Side-chain replacements in a minibinder against an SgcJ/EcaC family oxidoreductase

The target is an SgcJ/EcaC family oxidoreductase from Actinomycetes.

Target sequence: MSTREQDIAAIERLVRDAARLQSDVDGFTGLLTEDAVIVNFGGRVVRGRAEIAEAMRQALASPLADVITENELEDIRFPRPDVALVGFVKHVSDRRDPKVRGAELEQRGRSTFVLVKEDGRWLVSYAQTTPIRA

Starting binder, the initial reference: GAAERRVAELREMSEAIETDEEAKEFKRQAKAFIRKLERRLAELEALGLGGEDNPEWKAVDDNLVAAKKLLNTVYVRYPGVFYSI

Predicted complex (target, then binder):
């Protein structure tokens, strides 16, 4: 398997793992660089692996633990050998109690990961999701 | 009533949130109010006055639902969205 084929396979795994690990704080943050940045649907920015872990713990201790997502990979581009741009559609299943749910969540978002390869491992350096409005 | 006015105050506060610190303060106040209403429902139920047929119980429950909806909304925005949304 070529280096490019190995990178694509690893990145495909990483995108699946990002969804699979959404309720495993250590597992998910293990996919990130130390200085990673995540920008959410509402434009809130969380900077740093530790800060992201804390934000995840808070969400998982709330009804947001019942918001499940799956990733549909669309595109992988390599502008540099150790940098990848990944596009995917995030599908949202909102399983919160409808009686108290409050604001609706968009059913889909278009997500971008900026990945860097560090010591042979692809890691998420920057992630941003734009809601897809119906 | 006092509870309805409090829900209206919380709603205005939630709409004015611009920072993580303001969101934390809102969550603190909303949770305190929710606990107060839950205690009131428990008191009414202990007295045999629970249920949707009792106007007092219903009014307290309506305010509880409204406050929980506001709190859920703030969790979605601050810091409720991670990679999963």
């Amino acid at each position: 398997m070529s280096t490019r084929e190995q990178d694509i396979a690893a990145i495909e795994r990483l995108v699946r793992d990002a969804a699979r690990l959404q309720s495993d704080v250590d597992g998910f943050t293990g996919l990130l660089t130390e200085d990673a940045v995540i920008v959410n649907f509402g434009g809130r920015v969380v900077r740093g692996r530790a800060e992201i872990a804390e934000a995840m713990r808070q969400a998982l201790a709330s009804p947001l633990a019942d918001v499940i997502t799956e990733n549909e990979l669309e595109d992988i581009r390599f502008p540099r050998p150790d940098v990848a741009l990944v596009g995917f559609v995030k599908h949202v299943s909102d399983r919160r109690d409808p009686k108290v749910r409050g604001a609706e969540l968009e059913q889909r978002g278009r997500s971008t990961f900026v990945l860097v390869k560090e010591d042979g491992r692809w890691l998420v350096s920057y992630a941003q999701t734009t809601p897809i409005r119906a | 009533g006092a509870a309805e006015r409090r829900v209206a105050e919380l709603r205005e506060m939630s709409e004015a949130i611009e920072t993580d610190e303001e969101a934390k303060e809102f969550k603190r106040q909303a949770k305190a109010f929710i606990r107060k209403l839950e205690r009131r429902l428990a008191e009414l139920e202990a007295l045999g006055l629970g249920g949707e047929d009792n106007p007092e119980w219903k009014a307290v429950d309506d305010n509880l639902v409204a406050a929980k909806k506001l709190l859920n909304t703030v969790y979605v925005r601050y810091p409720g969205v991670f990679y999963s949304i």

No experiment underlies the structures or binding outcomes described here; all are computed predictions.

1. Given Asn72Arg/Val76Trp/Ser84Gln, the mutant is expected to fall short of the reference in binding. In the binder's third helix, Asn72 hydrogen-bonds to target Arg96 and the Val100 backbone, and Val76 rests against target Leu105. Loop residue Ser84 only grazes the target. The mutant cannot be placed reliably, perhaps because its larger side chains crowd the site, though no single replacement can be blamed.

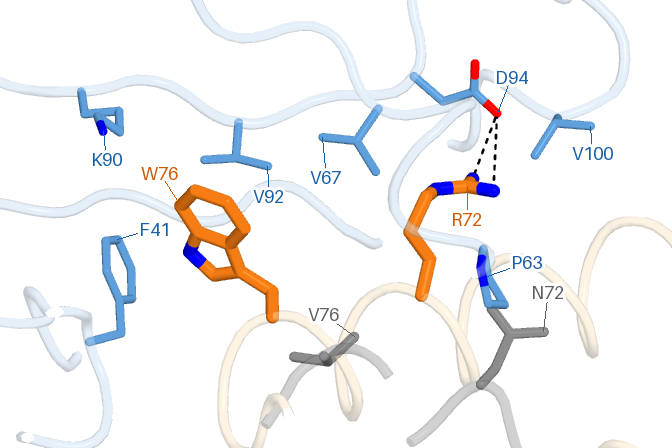
Val76Trp and Asn72Arg, with old side chains gray, new ones orange, and target residues including Phe41, Pro63 and Val100 blue. The close-ups each come from a single predicted structure, whose polar contacts are dashed; some don't hold up in repeat predictions, and the text doesn't count them.

2. Tyr78Arg against the reference is roughly a tie in predicted binding. The third-helix tyrosine lies against target Arg44, which the arginine hardly reaches. A new backbone hydrogen bond from binder Pro79 to that residue may offset the loss. Tyr78 stays.

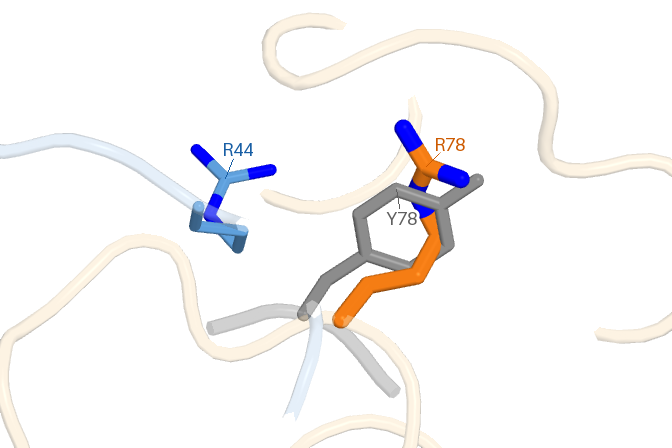
Tyr78Arg beside target Arg44, with the old binder laid onto the new pose.

3. Of the reference and the Tyr75Lys mutant, the better predicted binder is the reference. Tyr75, in the third helix, covers target Ser62 and Leu64. A flexible, charged lysine may substitute poorly for the ring, although the mutant has no dependable pose to confirm this.

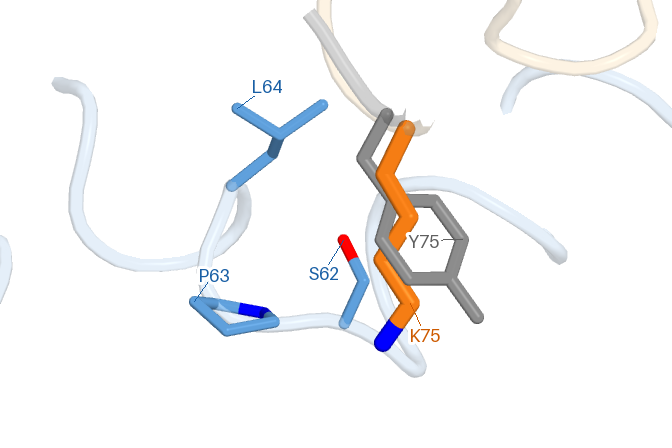
Tyr75Lys laid onto the earlier pose, near target Ser62, Pro63 and Leu64.

4. The Lys68Asp/Tyr78Lys/Ile85Phe mutant is predicted to lose affinity. In the reference, helical Lys68 and Tyr78 and terminal Ile85 touch target Val100, Arg44 and Phe41, respectively. Charge and shape change together, and the resulting complex is too uncertain to separate their effects.

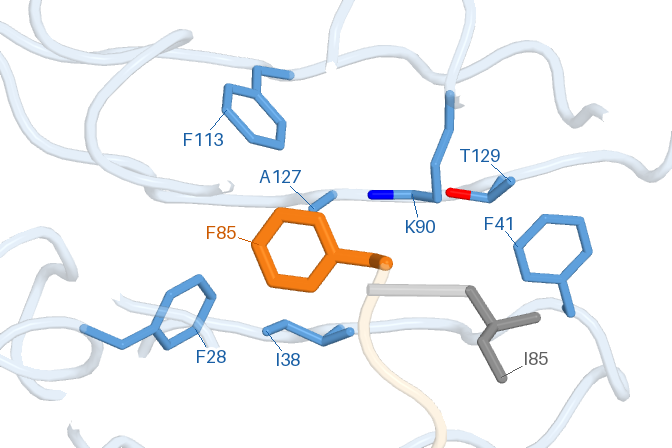
Ile85Phe among target residues including Phe28, Ile38, Phe41 and Lys90.

5. Modelled with the target, the Asn72Tyr mutant seems a weaker binder. Besides making its hydrogen bonds, Asn72 fits against target Pro63 and Arg101. Tyrosine yields no settled pose, as with the earlier mutant carrying arginine here, suggesting that this position suits a compact polar side chain.

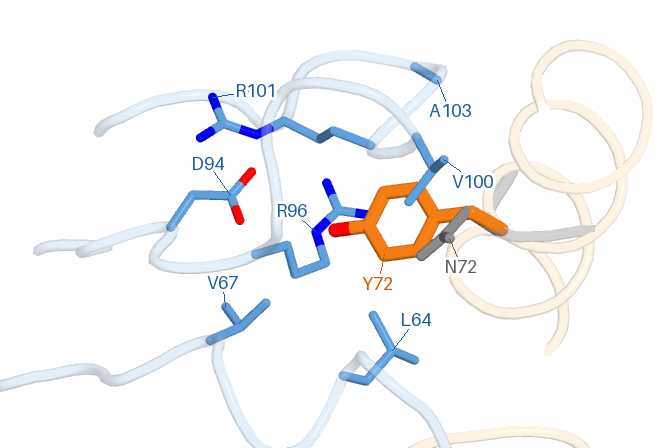
Asn72Tyr laid onto the earlier pose, near target Arg96, Val100 and Arg101.

6. Given Tyr75Phe, the mutant is expected to bind less well than the reference. Only a hydroxyl is removed from the ring that meets target Ser62 and Leu64, yet the binder's placement becomes uncertain. Together with the lysine result, this suggests that both ring and hydroxyl matter.

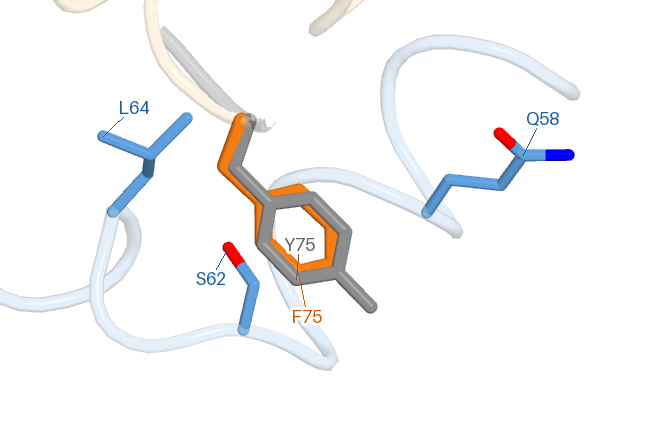
Tyr75Phe with target Gln58, Ser62 and Leu64.

7. Comparing Asp61Ser with the reference, the predicted advantage goes to the reference. Asp61, in the third helix, forms a salt bridge with target Lys99. Serine is uncharged and may be too short to engage that lysine, though no reliable pose is available to check.

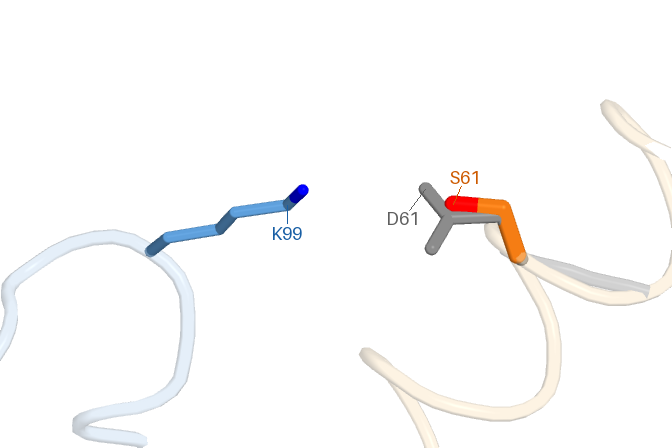
Asp61Ser laid onto the earlier pose, beside target Lys99.

8. Of the reference and the Val74Phe mutant, the better predicted binder is the mutant. Neither side chain at this third-helix position touches the target consistently, so the contacts do not explain the gain. Phe74 is carried forward in the new reference.

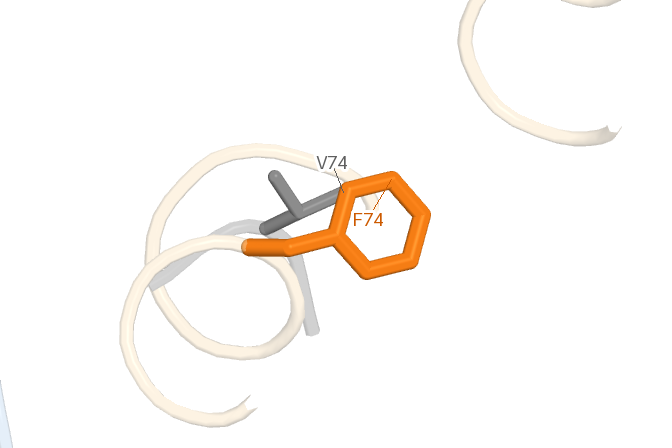
Val74Phe, with no target residue near enough to draw.

9. The Lys69Tyr mutant is predicted to lose much affinity. Lys69 lies along target Val100 and Gly102 from the third helix, whereas the mutant finds no dependable position. A rigid ring may be unable to follow this target loop as lysine's slender chain does.

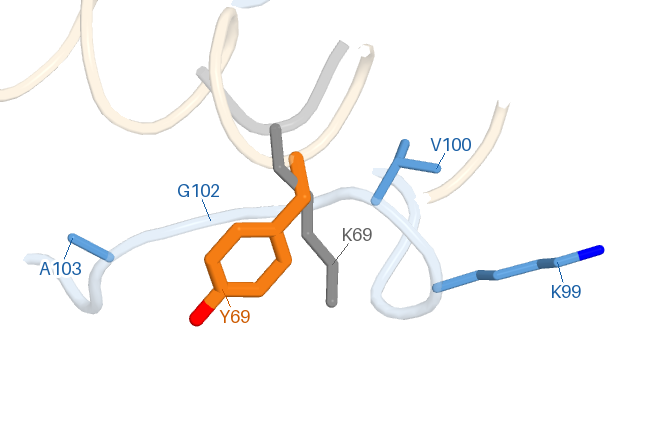
Lys69Tyr with target Lys99, Val100, Gly102 and Ala103.

10. In the modelled complex, Val65Lys seems to weaken binding greatly. Val65, one helical turn earlier, sits against target Lys99 and Val100. The replacement would trade a small hydrophobic contact for a positive charge beside the target's lysine, but the pose is uncertain and repulsion remains an inference.

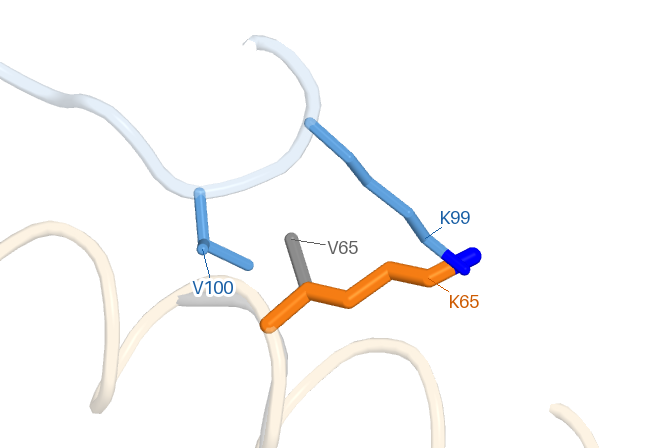
Val65Lys laid onto the earlier pose, near target Lys99 and Val100.

11. Given Asp61Tyr, the mutant is expected to bind about as well as the reference. The salt bridge to target Lys99 becomes a hydrogen bond, and binder Val65 loses contact with that lysine. Considered alongside serine, this suggests that reaching the lysine with a polar group matters more than charge. Asp61 is retained.

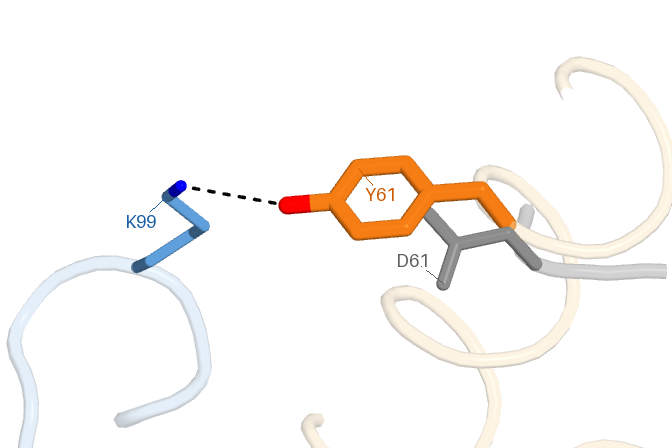
Asp61Tyr beside target Lys99.

12. Pro79Tyr against the reference gives a large predicted advantage to the mutant. At the end of the third helix, proline only brushes target Arg44, whereas tyrosine lies against Ala55, Gln58 and Ala59 of a target helix, plausibly burying surface that proline cannot reach. The pose shifts: binder Lys27 hydrogen-bonds to target Gln58, the binder's Tyr78 backbone bonds to target Arg44, and binder Phe82 meets target Gln22. Binder Thr73 meanwhile releases target Ala103. This mutant becomes the reference.

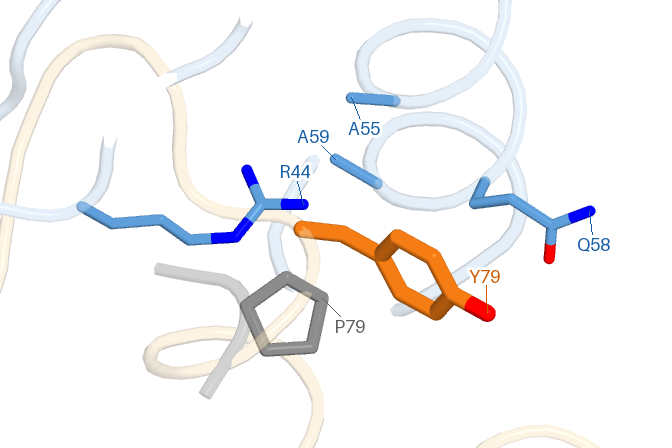
Pro79Tyr with target Arg44, Ala55, Gln58 and Ala59.

13. Between the reference and the Phe82Met mutant, the binding prediction favors the reference. Phe82, in the binder's terminal loop, nestles against target Gln22, Phe28 and Met56. Methionine merely skims target Gln22, Thr69 and Lys90, so a broad aromatic ring probably fills this space better.

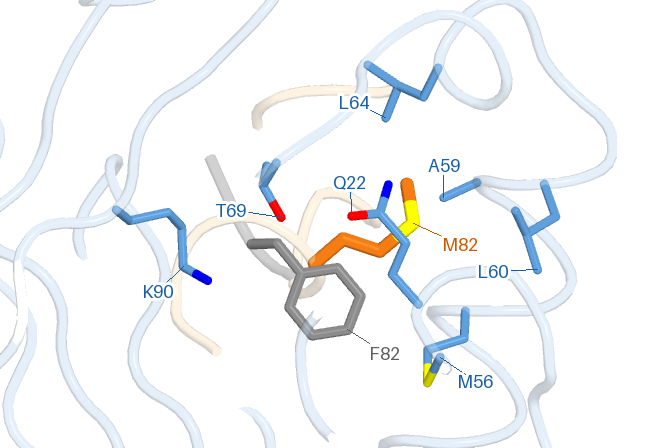
Phe82Met among target residues including Gln22, Met56, Thr69 and Lys90.

14. The Arg77Tyr/Gly80Trp/Ile85Ala mutant is predicted to gain affinity. Helical Arg77 scarcely meets target Arg44, while Tyr77 contacts target Phe41, Gly42 and Ala103 and makes a backbone hydrogen bond to target Asn40. In the loop, Gly80 had such a bond to that asparagine. Trp80 instead pairs backbones with target Phe41 and settles among the target's hydrophobic Phe41, Leu64, Val67, Val92 and Leu105. Ile85 touched target Ala103, whereas Ala85 meets target Phe28 and bonds through its backbone to target Lys90. As the pose shifts, binder Thr73 regains target Ala103, while binder Tyr75 and Tyr83 leave target Leu64. Added hydrophobic burial is a plausible cause, but no replacement is isolated. All three enter the reference.

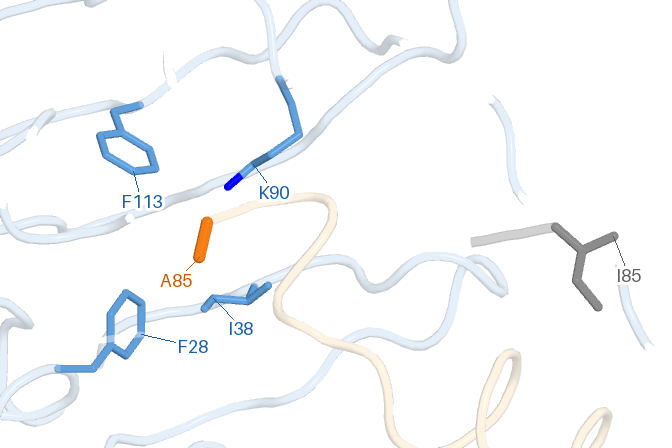
Ile85Ala near target Phe28, Ile38, Lys90 and Phe113, with the old binder laid onto the new pose.

15. Modelled with the target, Lys27Met/Tyr75Glu/Ala85Ile seems a far weaker binder. In the second helix, Met27 loses the hydrogen bond to target Gln58. Glu75 still touches target Ser62 but also gives up Gln58, while Ile85 keeps alanine's contacts and adds target Ile38. Binder Asn72 and Tyr77 part from target Pro63 and Ala103, respectively. Losing Tyr75 is a reasonable suspect given the earlier mutants, but its share is unknown.

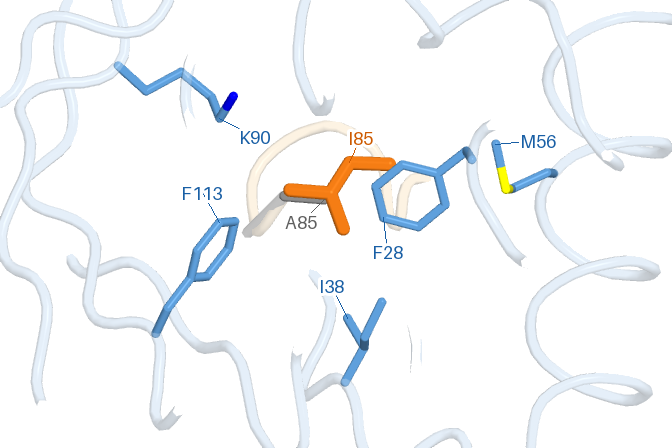
Ala85Ile with target Phe28, Ile38, Met56, Lys90 and Phe113.

16. Given Tyr78Arg in the current background, the mutant is expected roughly to equal the reference in binding. Arginine keeps the backbone hydrogen bonds to target Asn40 and Arg44 and still lies against the latter, despite their like charges. Reliance on the backbone may explain this tolerance. The reference is unchanged.

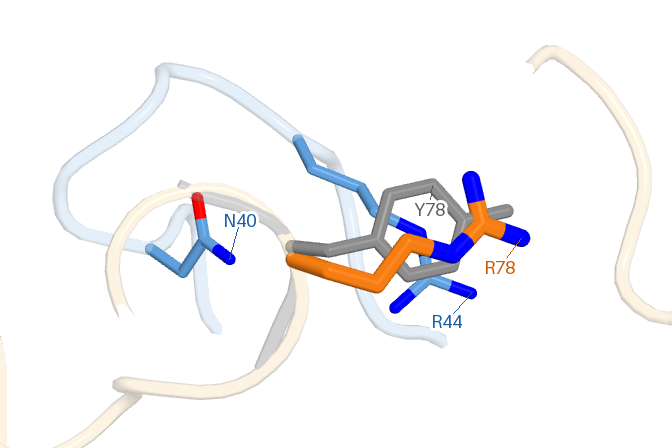
Tyr78Arg with target Asn40 and Arg44.

17. Lys27Leu against the reference is about even in predicted binding. Leucine cannot reproduce the hydrogen bond to target Gln58 and only grazes it. That bond therefore appears dispensable, and its loss alone is unlikely to explain mutant 15. Lys27 stays.

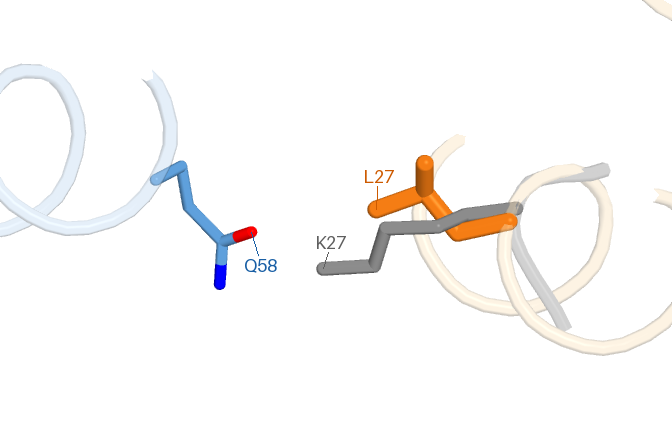
Lys27Leu beside target Gln58.

The best design overall is mutant 14, carrying Val74Phe/Arg77Tyr/Pro79Tyr/Gly80Trp/Ile85Ala. It is predicted to bind far better than the starting binder, with a confidently modelled interface.

Final sequence: GAAERRVAELREMSEAIETDEEAKEFKRQAKAFIRKLERRLAELEALGLGGEDNPEWKAVDDNLVAAKKLLNTFYVYYYWVFYSA

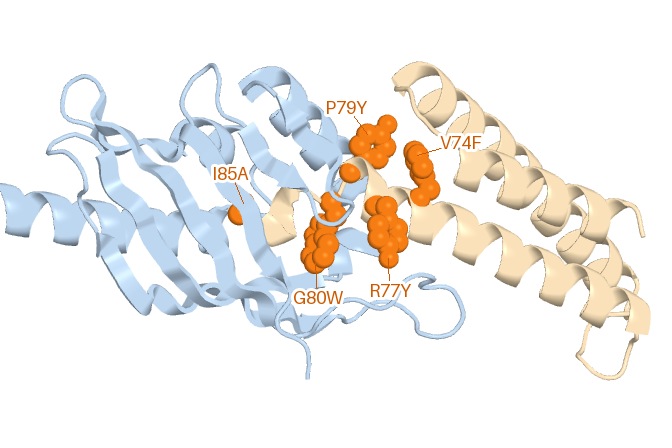
The whole final complex, with the target pale blue, the binder pale orange and side chains that differ from the start as orange spheres.

The predictions favor an interface carried by the binder's third helix and terminal loop, rich in aromatic side chains. The clearest cases are Tyr79 against target Ala55 and Gln58, Tyr75 against target Gln58 and Ser62, and Phe82 against target Phe28 and Met56. Tyr77, Trp80 and a small Ala85 are supported as a set, and Phe74 helps without steady target contact. Along the target loop around Val100, the models prefer hydrophobic Val65, flexible Lys69, compact polar Asn72, and a side chain at binder position 61 able to bond to target Lys99. Binder positions 27 and 78 tolerate leucine and arginine, respectively. The predictions argue against serine at binder position 61, lysine at 65, tyrosine at 69 or 72, and removing either the hydroxyl at 75 or the ring at 75 or 82.